The target was a 4-hydroxybenzoyl-CoA thioesterase from Chromatiaceae. Its binding site combined the exposed edge of a β-strand with a neighboring helix and several loops.

Target sequence: MPLEPYAYALRIRLHDTDAAGVLFYGHLFRHAHDAYEAFMEHLGFPLKDLIGTGASALPLPITQAQARYERPLRLGDRVRVELRVAAVRRRSFALDYRFLDDRGHTCARARTVHCLVSQEDAGLPAELHQALIARVASAGPSP

Starting minibinder, 69 residues: GEVKKVSVDEMSELVEEAHKDLTPEKPTVTRTFPVGENDVTITIQALDPGSPDWILFWEASILARAREN

Predicted complex (target, then binder):
């Protein structure tokens, strides 16, 4: 069982930044979403298979998002996004994201909540639900 | 009510639009945007409005508009 957070690497690009070379705050959400897409693929649920109307479709729109910026991110910065599963429910889950620079400083944090939308009263697929739960069990320090 | 998808680009653009309302005199703003059949409410707070690099918090909630009941 992996106990470490899922990690996703990116570099701040020119199109992410304002004229001073500082990351536009709204683009943090895009980077969090890129990490989410990679994470879901890692779990065996690439988003290309979830989109659509077929039998395998699994619509998981985001219903809540938040972010906290602690240090500016600038053009050319290398960023490690640590993704953790914060909570898992029958039809939804929450993910936490920590954006670290190459010196290990936390520059930003984010959270997204993803909810299954279905006309049937169904929960998350068992395989996805189990994979998410397995990653919650080791998240915090023991008292 | 059923929440419709709001795309990543739409969310990013709404955050940037709401961010424009921040000033040192108004360091917390809340805006609600109609996006299709959803309302997206974004709150942005400058946690250190005196700093040139402003530490910011934002949050968004997406609520479907009910049409029945």
């Amino acid at each position: 069982m992996p106990l470490e957070p899922y990690a996703y690497a990116l570099r701040i690009r020119l199109h992410d930044t304002d004229a001073a070379g500082v990351l536009f705050y709204g683009h943090l959400f895009r980077h969090a979403h890129d990490a989410y897409e990679a994470f879901m693929e890692h779990l065996g649920f690439p988003l290309k298979d979830l989109i659509g109307t077929g039998a395998s479709a699994l619509p998981l729109p985001i219903t809540q998002a938040q972010a906290r910026y602690e240090r500016p991110l600038r053009l050319g910065d290398r960023v490690r996004v640590e993704l953790r599963v914060a909570a898992v429910r029958r039809r939804s889950f929450a993910l936490d994201y920590r954006f670290l620079d190459d010196r290990g400083h936390t520059c930003a944090r984010a959270r997204t909540v993803h909810c299954l939308v279905s006309q049937e009263d169904a929960g998350l697929p068992a395989e996805l639900h189990q994979a998410l739960i397995a990653r919650v069990a080791s998240a915090g320090p023991s008292p | 009510g059923e929440v419709k998808k709001v795309s990543v680009d739409e969310m990013s653009e709404l955050v940037e639009e709401a961010h424009k309302d921040l000033t040192p005199e108004k360091p917390t703003v809340t805006r609600t945007f109609p996006v299709g059949e959803n309302d997206v409410t974004i709150t942005i707070q400058a946690l250190d409005p005196g700093s040139p690099d402003w530490i910011l918090f934002w949050e968004a909630s997406i609520l479907a508009r009910a049409r029945e009941n």

All structures and effects described here came from structure prediction, and binding was never measured. In the starting model, the binder's first helix lay against target residues F24 to H33, and its third strand paired with the target strand from T63 to Y69. Each step applied mutations to the incumbent, the best design up to that point.

## Step 1: V8E and F57N

Binder V8, in the first helix, rested against target F29, R30 and H33, while F57, in the loop before the third strand, touched target R68. Together, V8E and F57N were predicted to impair binding, so the starting design stayed. The variant had no reliable pose. Placing a carboxylate against a partly aromatic patch may have been costly, as may removing the ring beside R68.

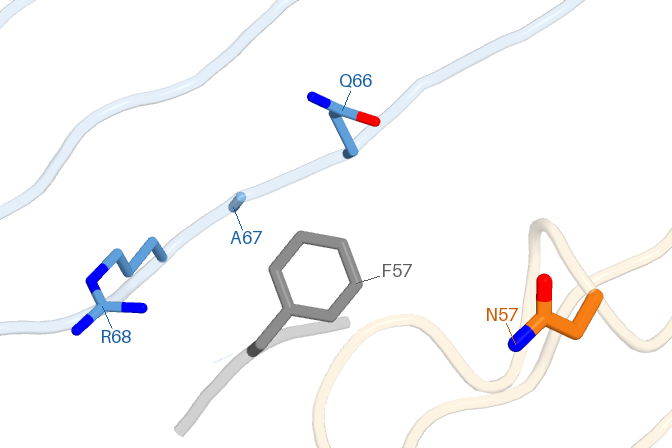
F57N overlaid on the starting pose, with the old side chain in gray, the new one in orange and target Q66, A67 and R68 in blue. Only one of the repeated predictions is pictured each time, with dashes for its possible hydrogen bonds; some don't hold up in repeat predictions, and the text doesn't count them.

## Step 2: L56R and A64I

Binder loop residue L56 touched target Y25 and shared a backbone hydrogen bond with Y69, whereas A64, in the binder's third strand, had no steady contact. L56R with A64I was predicted to stabilize the complex greatly, and the variant became the incumbent.

R56 formed a salt bridge with target D18 and leaned on V22. I64 lay against target T63 and bonded to its backbone. The strand pairing had shifted by two residues, so that binder W58, A60, I62 and I64 now faced target Y69, A67, A65 and T63, respectively. A charge pair at one end and a β-branched, strand-favoring residue at the other probably secured this register, though their shares could not be separated.

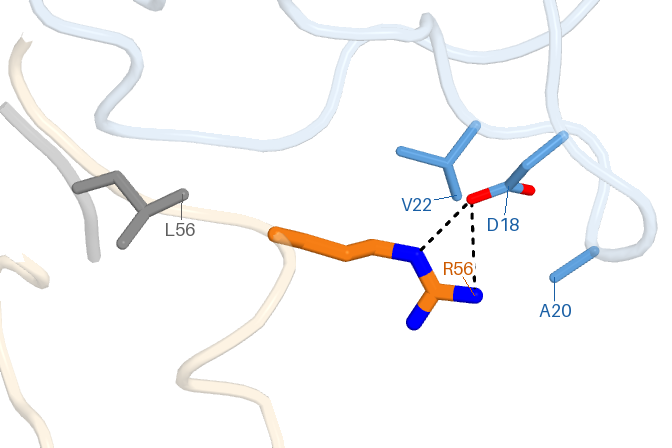
L56R near target D18, A20 and V22, with the old binder overlaid on the new pose.

## Step 3: D9W and I64H

D9W replaced the helix residue that formed a salt bridge with target R30, and I64H replaced the isoleucine on target T63. The pair was predicted to destabilize the complex severely and was dropped. W9 lay against R30 with no charge to pair. H64 kept the T63 contacts and added a hydrogen bond to the backbone of target I62, but the binder's N-terminus left target V117 and T63. The lost bridge and packing may have outweighed the gains.

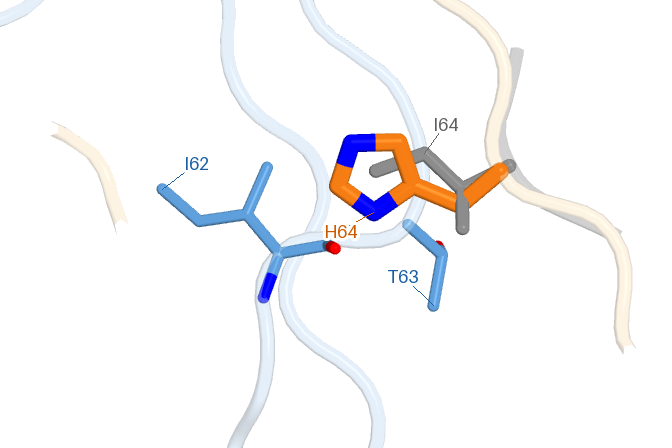
I64H beside target I62 and T63.

## Step 4: S12D and I62T

In the binder's helix, S12 sat on target G26 and hydrogen-bonded to its backbone; in the strand, I62 touched target F29 and A65. S12D and I62T were predicted to impair binding sharply, leaving the incumbent in place. No dependable pose emerged. Aspartate may have buried a charge against the target helix, while threonine brought a hydroxyl to a nonpolar spot.

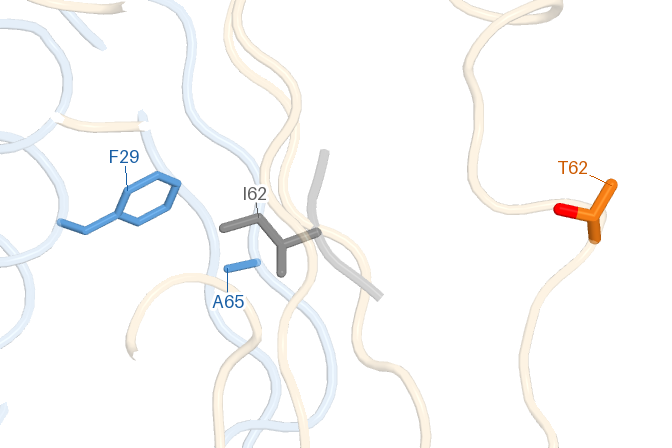
I62T overlaid on the incumbent's pose, near target F29 and A65.

## Step 5: W58Y and A60K

Binder strand residues W58 and A60 both touched target Y25, and their backbones paired with target Y69 and A67. Combining W58Y with A60K was predicted to destabilize the complex strongly, and neither was kept. Both backbone pairings survived. Y58 contacted target Y25 and Y69, while K60 reached F29 and A67 and hydrogen-bonded to Y69 and the Y25 backbone. Those bonds may not have repaid the cost of burying lysine's charge among aromatic rings.

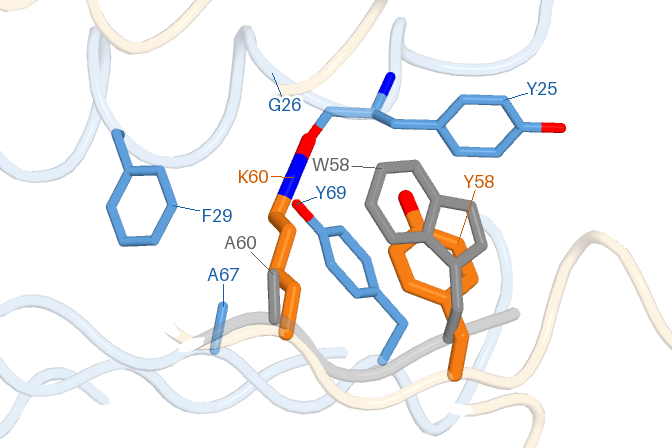
A60K and W58Y among target Y25, F29, A67 and Y69.

## Step 6: W58I and I62W

W58I shrank the binder side chain on target Y25, and I62W enlarged the one on target F29 and A65. Predicted binding was essentially unchanged, so the incumbent stayed. I58 preserved the Y25 contact and the backbone bond to target Y69, suggesting that this position did not need a ring. W62 left F29 to spread over target A65, Q66 and A67, while binder M11 picked up F29, perhaps compensating.

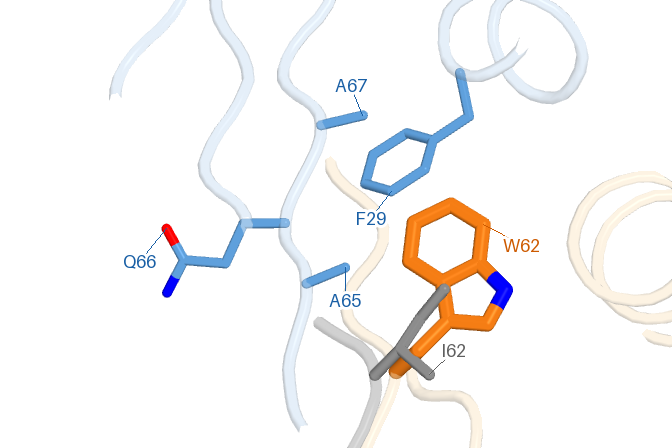
I62W with target F29, A65, Q66 and A67.

## Step 7: L47M and I64S

Binder L47 reached from a loop to target R68 and E70, and binder I64 covered target T63. L47M plus I64S was predicted to impair binding heavily and was discarded. The variant could not be placed with confidence. Serine offers little nonpolar surface and favors strands less than isoleucine, a plausible cause, although the more flexible methionine could also have contributed.

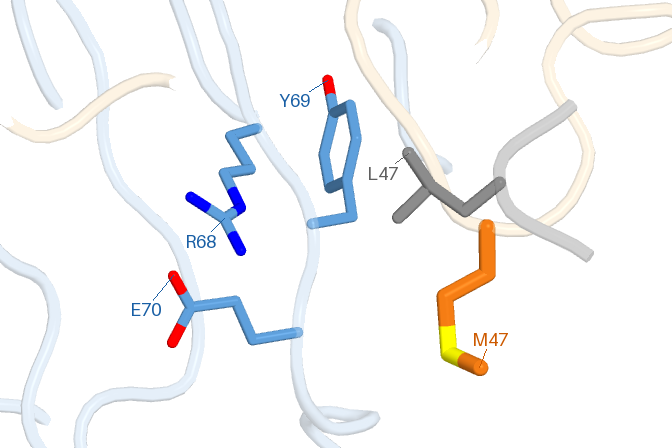
L47M beside target R68, Y69 and E70.

## Step 8: I62A and I64L

I62A and I64L altered the binder's strand isoleucines, the first lying on target F29 and A65 and the second on T63. They were predicted to destabilize the complex markedly, and the incumbent held. Without a trustworthy pose, the cause remained uncertain. Alanine was probably too short to fill the space by F29, and both mutations removed β-branching.

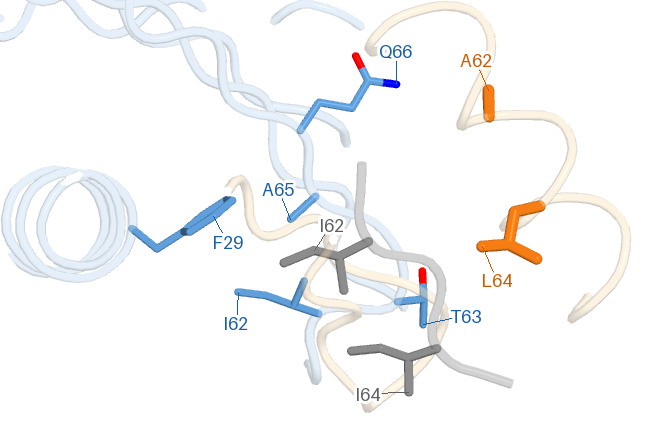
I62A and I64L overlaid on the incumbent's pose, near target F29, T63 and A65.

## Step 9: S61W and I64M

Binder strand residue S61 only grazed target A65 and Q66, while I64 sat on target T63. S61W with I64M was predicted to impair binding severely and was set aside. The model settled on no clear arrangement. Flexible methionine may have been a poor substitute for isoleucine despite being nonpolar, or tryptophan may have fitted badly at position 61.

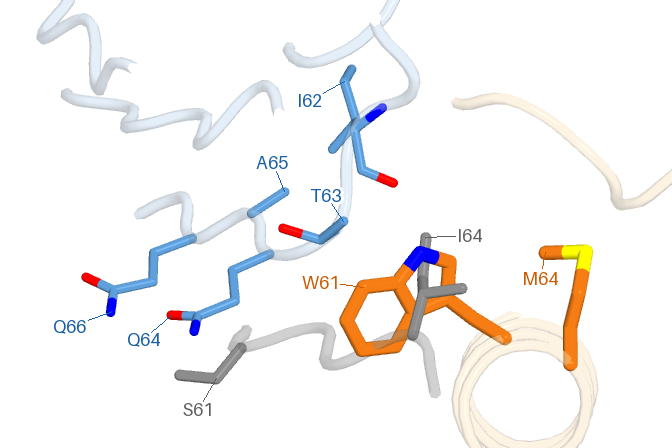
S61W and I64M overlaid on the incumbent's pose, along target I62 to Q66.

## Step 10: D9A, R56E and A60S

Binder D9 and R56 formed salt bridges with target R30 and D18, respectively, and A60 was tucked against target Y25. D9A, R56E and A60S were together predicted to destabilize the complex greatly, and none was retained. New contacts could not be assigned reliably. Removing one bridge and turning the other into a likely repulsion seemed the simplest explanation.

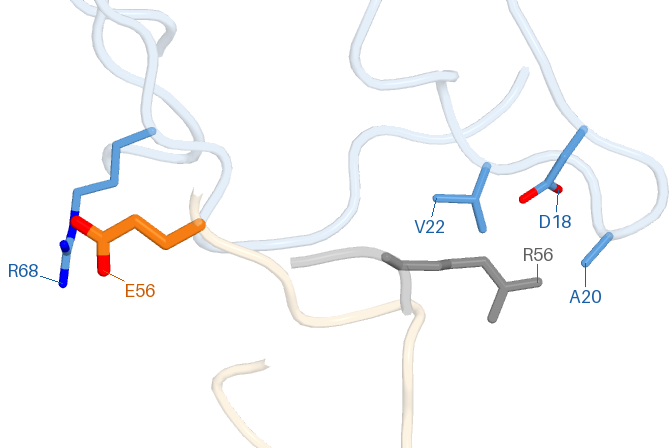
R56E overlaid on the incumbent's pose, near target D18, A20, V22 and R68.

## Step 11: E59R and I62M

On the binder strand, E59 made a salt bridge with target R68, and I62 contacted target F29 and A65. E59R and I62M left the predicted stability about where it was, and the incumbent remained. R59 still lay against R68 despite their like charges, suggesting that this bridge mattered little. M62 kept A65 but lost F29, which binder M11 again took up.

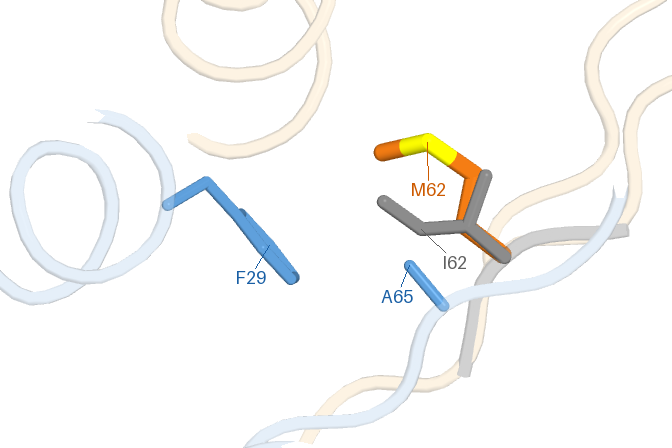
I62M beside target F29 and A65.

## Step 12: R56M and I64H

R56M changed the arginine that met target D18 and V22, and I64H changed the isoleucine on target T63. The combination was predicted to impair binding strongly and was not carried forward. M56 touched target V22 and P72 but could not pair with D18. As in step 3, H64 bonded to the backbone of target I62 and the binder's N-terminal contacts disappeared, hinting that histidine disturbed that end of the interface.

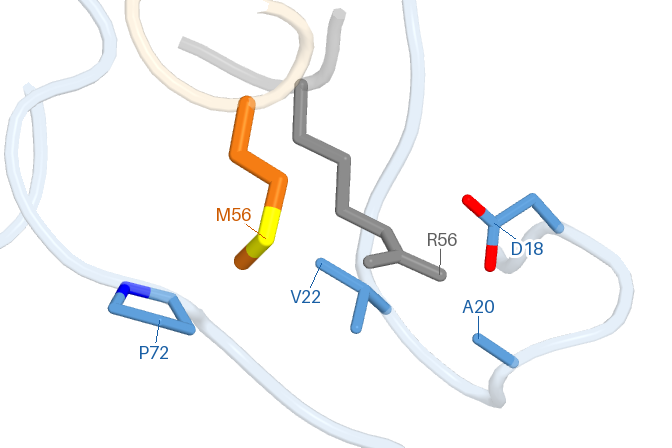
R56M with target D18, A20, V22 and P72.

## Step 13: M11V and R65N

Binder helix residue M11 touched target I62, while R65, in the binder's third strand, had no lasting target contact. M11V and R65N were predicted to destabilize the complex, so the incumbent was kept. V11 touched target F29 instead, N65 made no steady contact, and binder V3 moved from target T63 to V117, which binder E2 had left. Valine's shorter reach may have mattered, but the contacts gave no clear explanation.

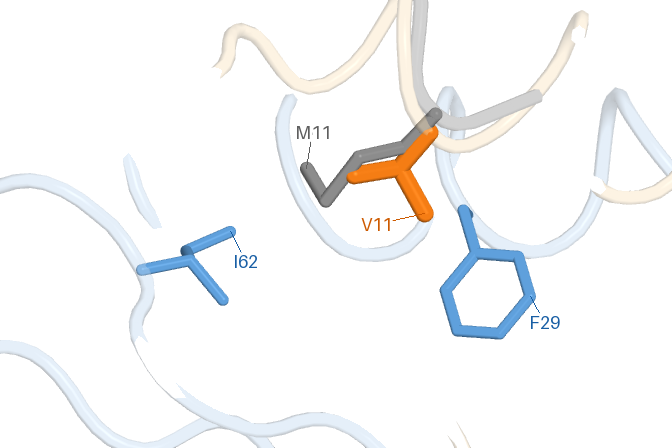
M11V near target F29 and I62.

## Step 14: R56P and E59D

Binder R56 and E59 were the charge partners of target D18 and R68, respectively. R56P with E59D was predicted to impair binding, and both were dropped. The shorter D59 maintained its bridge, whereas P56 only brushed target Y25 and Y69. Losing the hold on D18 and V22 was the likelier cause.

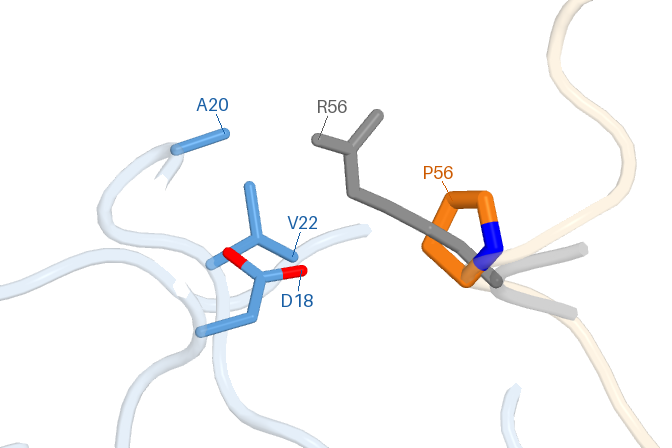
R56P near target D18, A20 and V22.

## Step 15: K5P, S12I and V15L

K5, in the binder's N-terminal loop, scarcely reached target P61. In the helix, S12 touched and hydrogen-bonded to target G26, and V15 touched target Y25. K5P, S12I and V15L were predicted to improve binding, and all three entered the incumbent.

P5 settled against target P61, I12 covered target G26 and R30, and L15 reached target F29. Broader nonpolar contact apparently outweighed the lost serine hydrogen bond, although no single mutation could be credited.

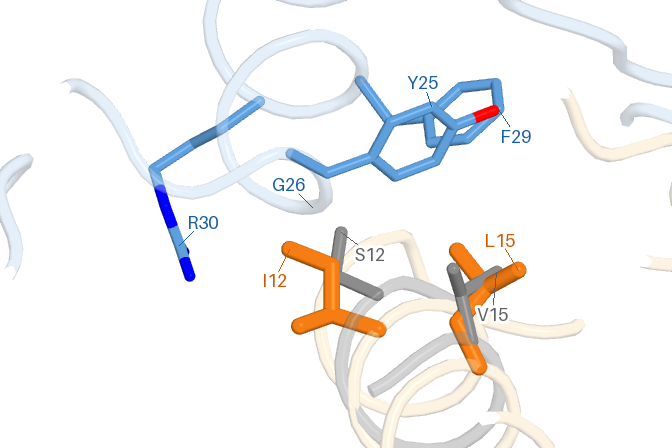
S12I and V15L facing target Y25, G26, F29 and R30.

## Step 16: W58I and I62Q

W58I again replaced the tryptophan on target Y25, this time with I62Q at the binder position touching target F29 and A65. The pair was predicted to destabilize the complex severely and was rejected. No credible pose was found. Because W58I had been tolerated in step 6, albeit in another background, suspicion fell on the polar glutamine in a nonpolar site.

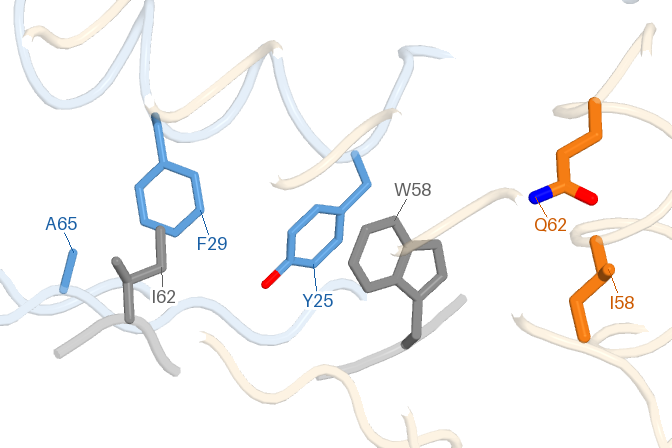
W58I and I62Q overlaid on the incumbent's pose, near target Y25, F29 and A65.

## Step 17: R56L and I62F

R56L restored the starting leucine where arginine had engaged target D18 and V22, and I62F replaced the isoleucine on target F29 and A65. These mutations were predicted to impair binding greatly, and the incumbent stood. F62 retained the isoleucine's contacts, but L56 merely skimmed target Y69, and binder L47 and F57 lost target E70 and Y69, respectively. This pointed to a loop loosened by loss of the D18 bridge, without clearing phenylalanine.

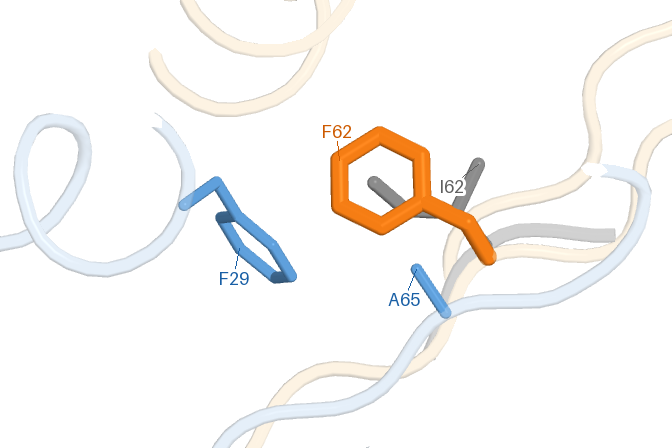
I62F beside target F29 and A65.

## Step 18: W58V and S61Y

On the binder strand, W58 rested on target Y25, and S61 made only glancing contact with target A65 and Q66. W58V and S61Y were predicted to stabilize the complex, and this variant became the incumbent.

V58 kept the Y25 contact and the backbone bond to target Y69, while Y61 lay against target Q66. Binder H19 now touched and hydrogen-bonded to Y25, which binder A60 released. The smaller valine may have let Y25 engage the binder helix while tyrosine added contact on the strand's opposite face, but neither was tried alone.

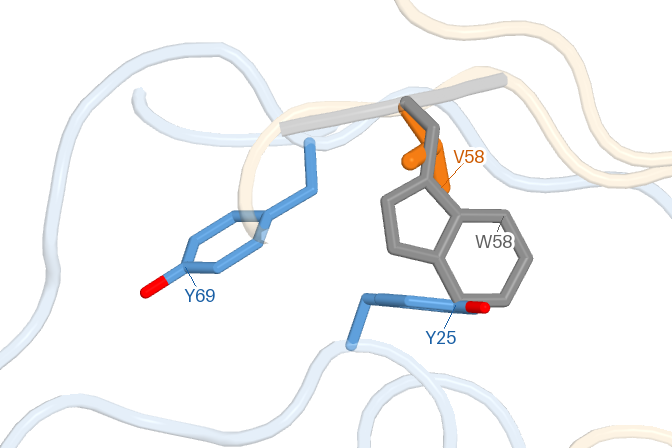
W58V with target Y25 and Y69.

## Step 19: F57W and E59D

Binder loop residue F57 lay along target Y69 to P72, and E59 formed a salt bridge with target R68. F57W and E59D were predicted to make little difference to binding and were not adopted. W57 covered the same stretch and D59 kept the bridge, so both conservative replacements seemed to do the same jobs as before.

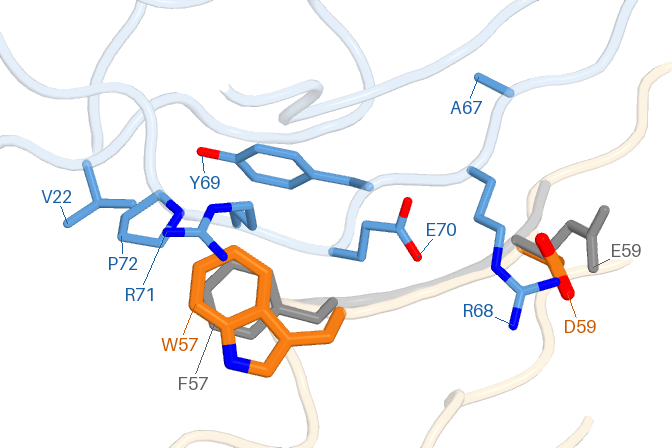
F57W and E59D alongside target V22 and A67 to P72.

## The resulting design and its interface

The best design was the incumbent from step 18, carrying K5P, S12I, V15L, L56R, W58V, S61Y and A64I. It was predicted to bind far better than the starting design.

Final sequence: GEVKPVSVDEMIELLEEAHKDLTPEKPTVTRTFPVGENDVTITIQALDPGSPDWIRFVEAYILIRAREN

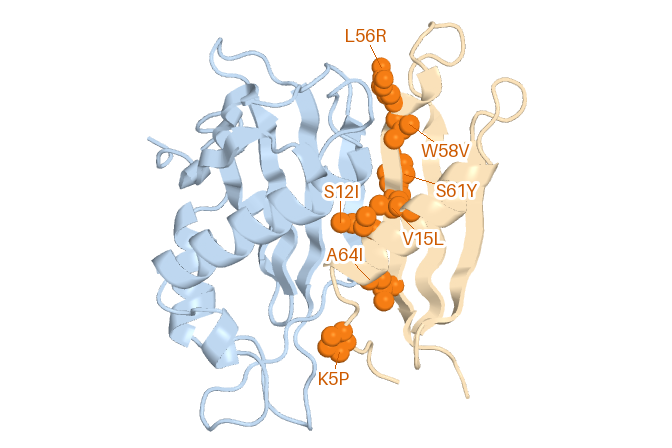
The whole final complex, with the target in pale blue, the binder in pale orange and side chains that differ from the start as orange spheres.

The predictions favored a binder strand whose positions 58, 60, 62 and 64 paired with the backbone of target Y69, A67, A65 and T63. At one end they favored arginine at binder position 56, bridging to target D18, and at the other isoleucine at 64. Every variant that replaced either fared worse, though always alongside other mutations. Between them, the preferred binder residues were nonpolar at 58, where valine sufficed, alanine at 60, and a sizeable hydrophobic residue at 62. Tyrosine at 61 and an aromatic ring at 57 covered more of the target, while the charge at 59 appeared to matter little.

Elsewhere on the binder, the predictions favored proline at 5 and nonpolar side chains at 8, 11, 12 and 15, against the target helix and target I62. Binder D9 paired with target R30, and binder H19 with target Y25. The changes to avoid, judging from the combinations predicted to impair binding, were charges at binder positions 8, 12 or 60, small or polar residues at 62, substitutes for isoleucine at 64, and loss of the salt bridges to target D18 and R30.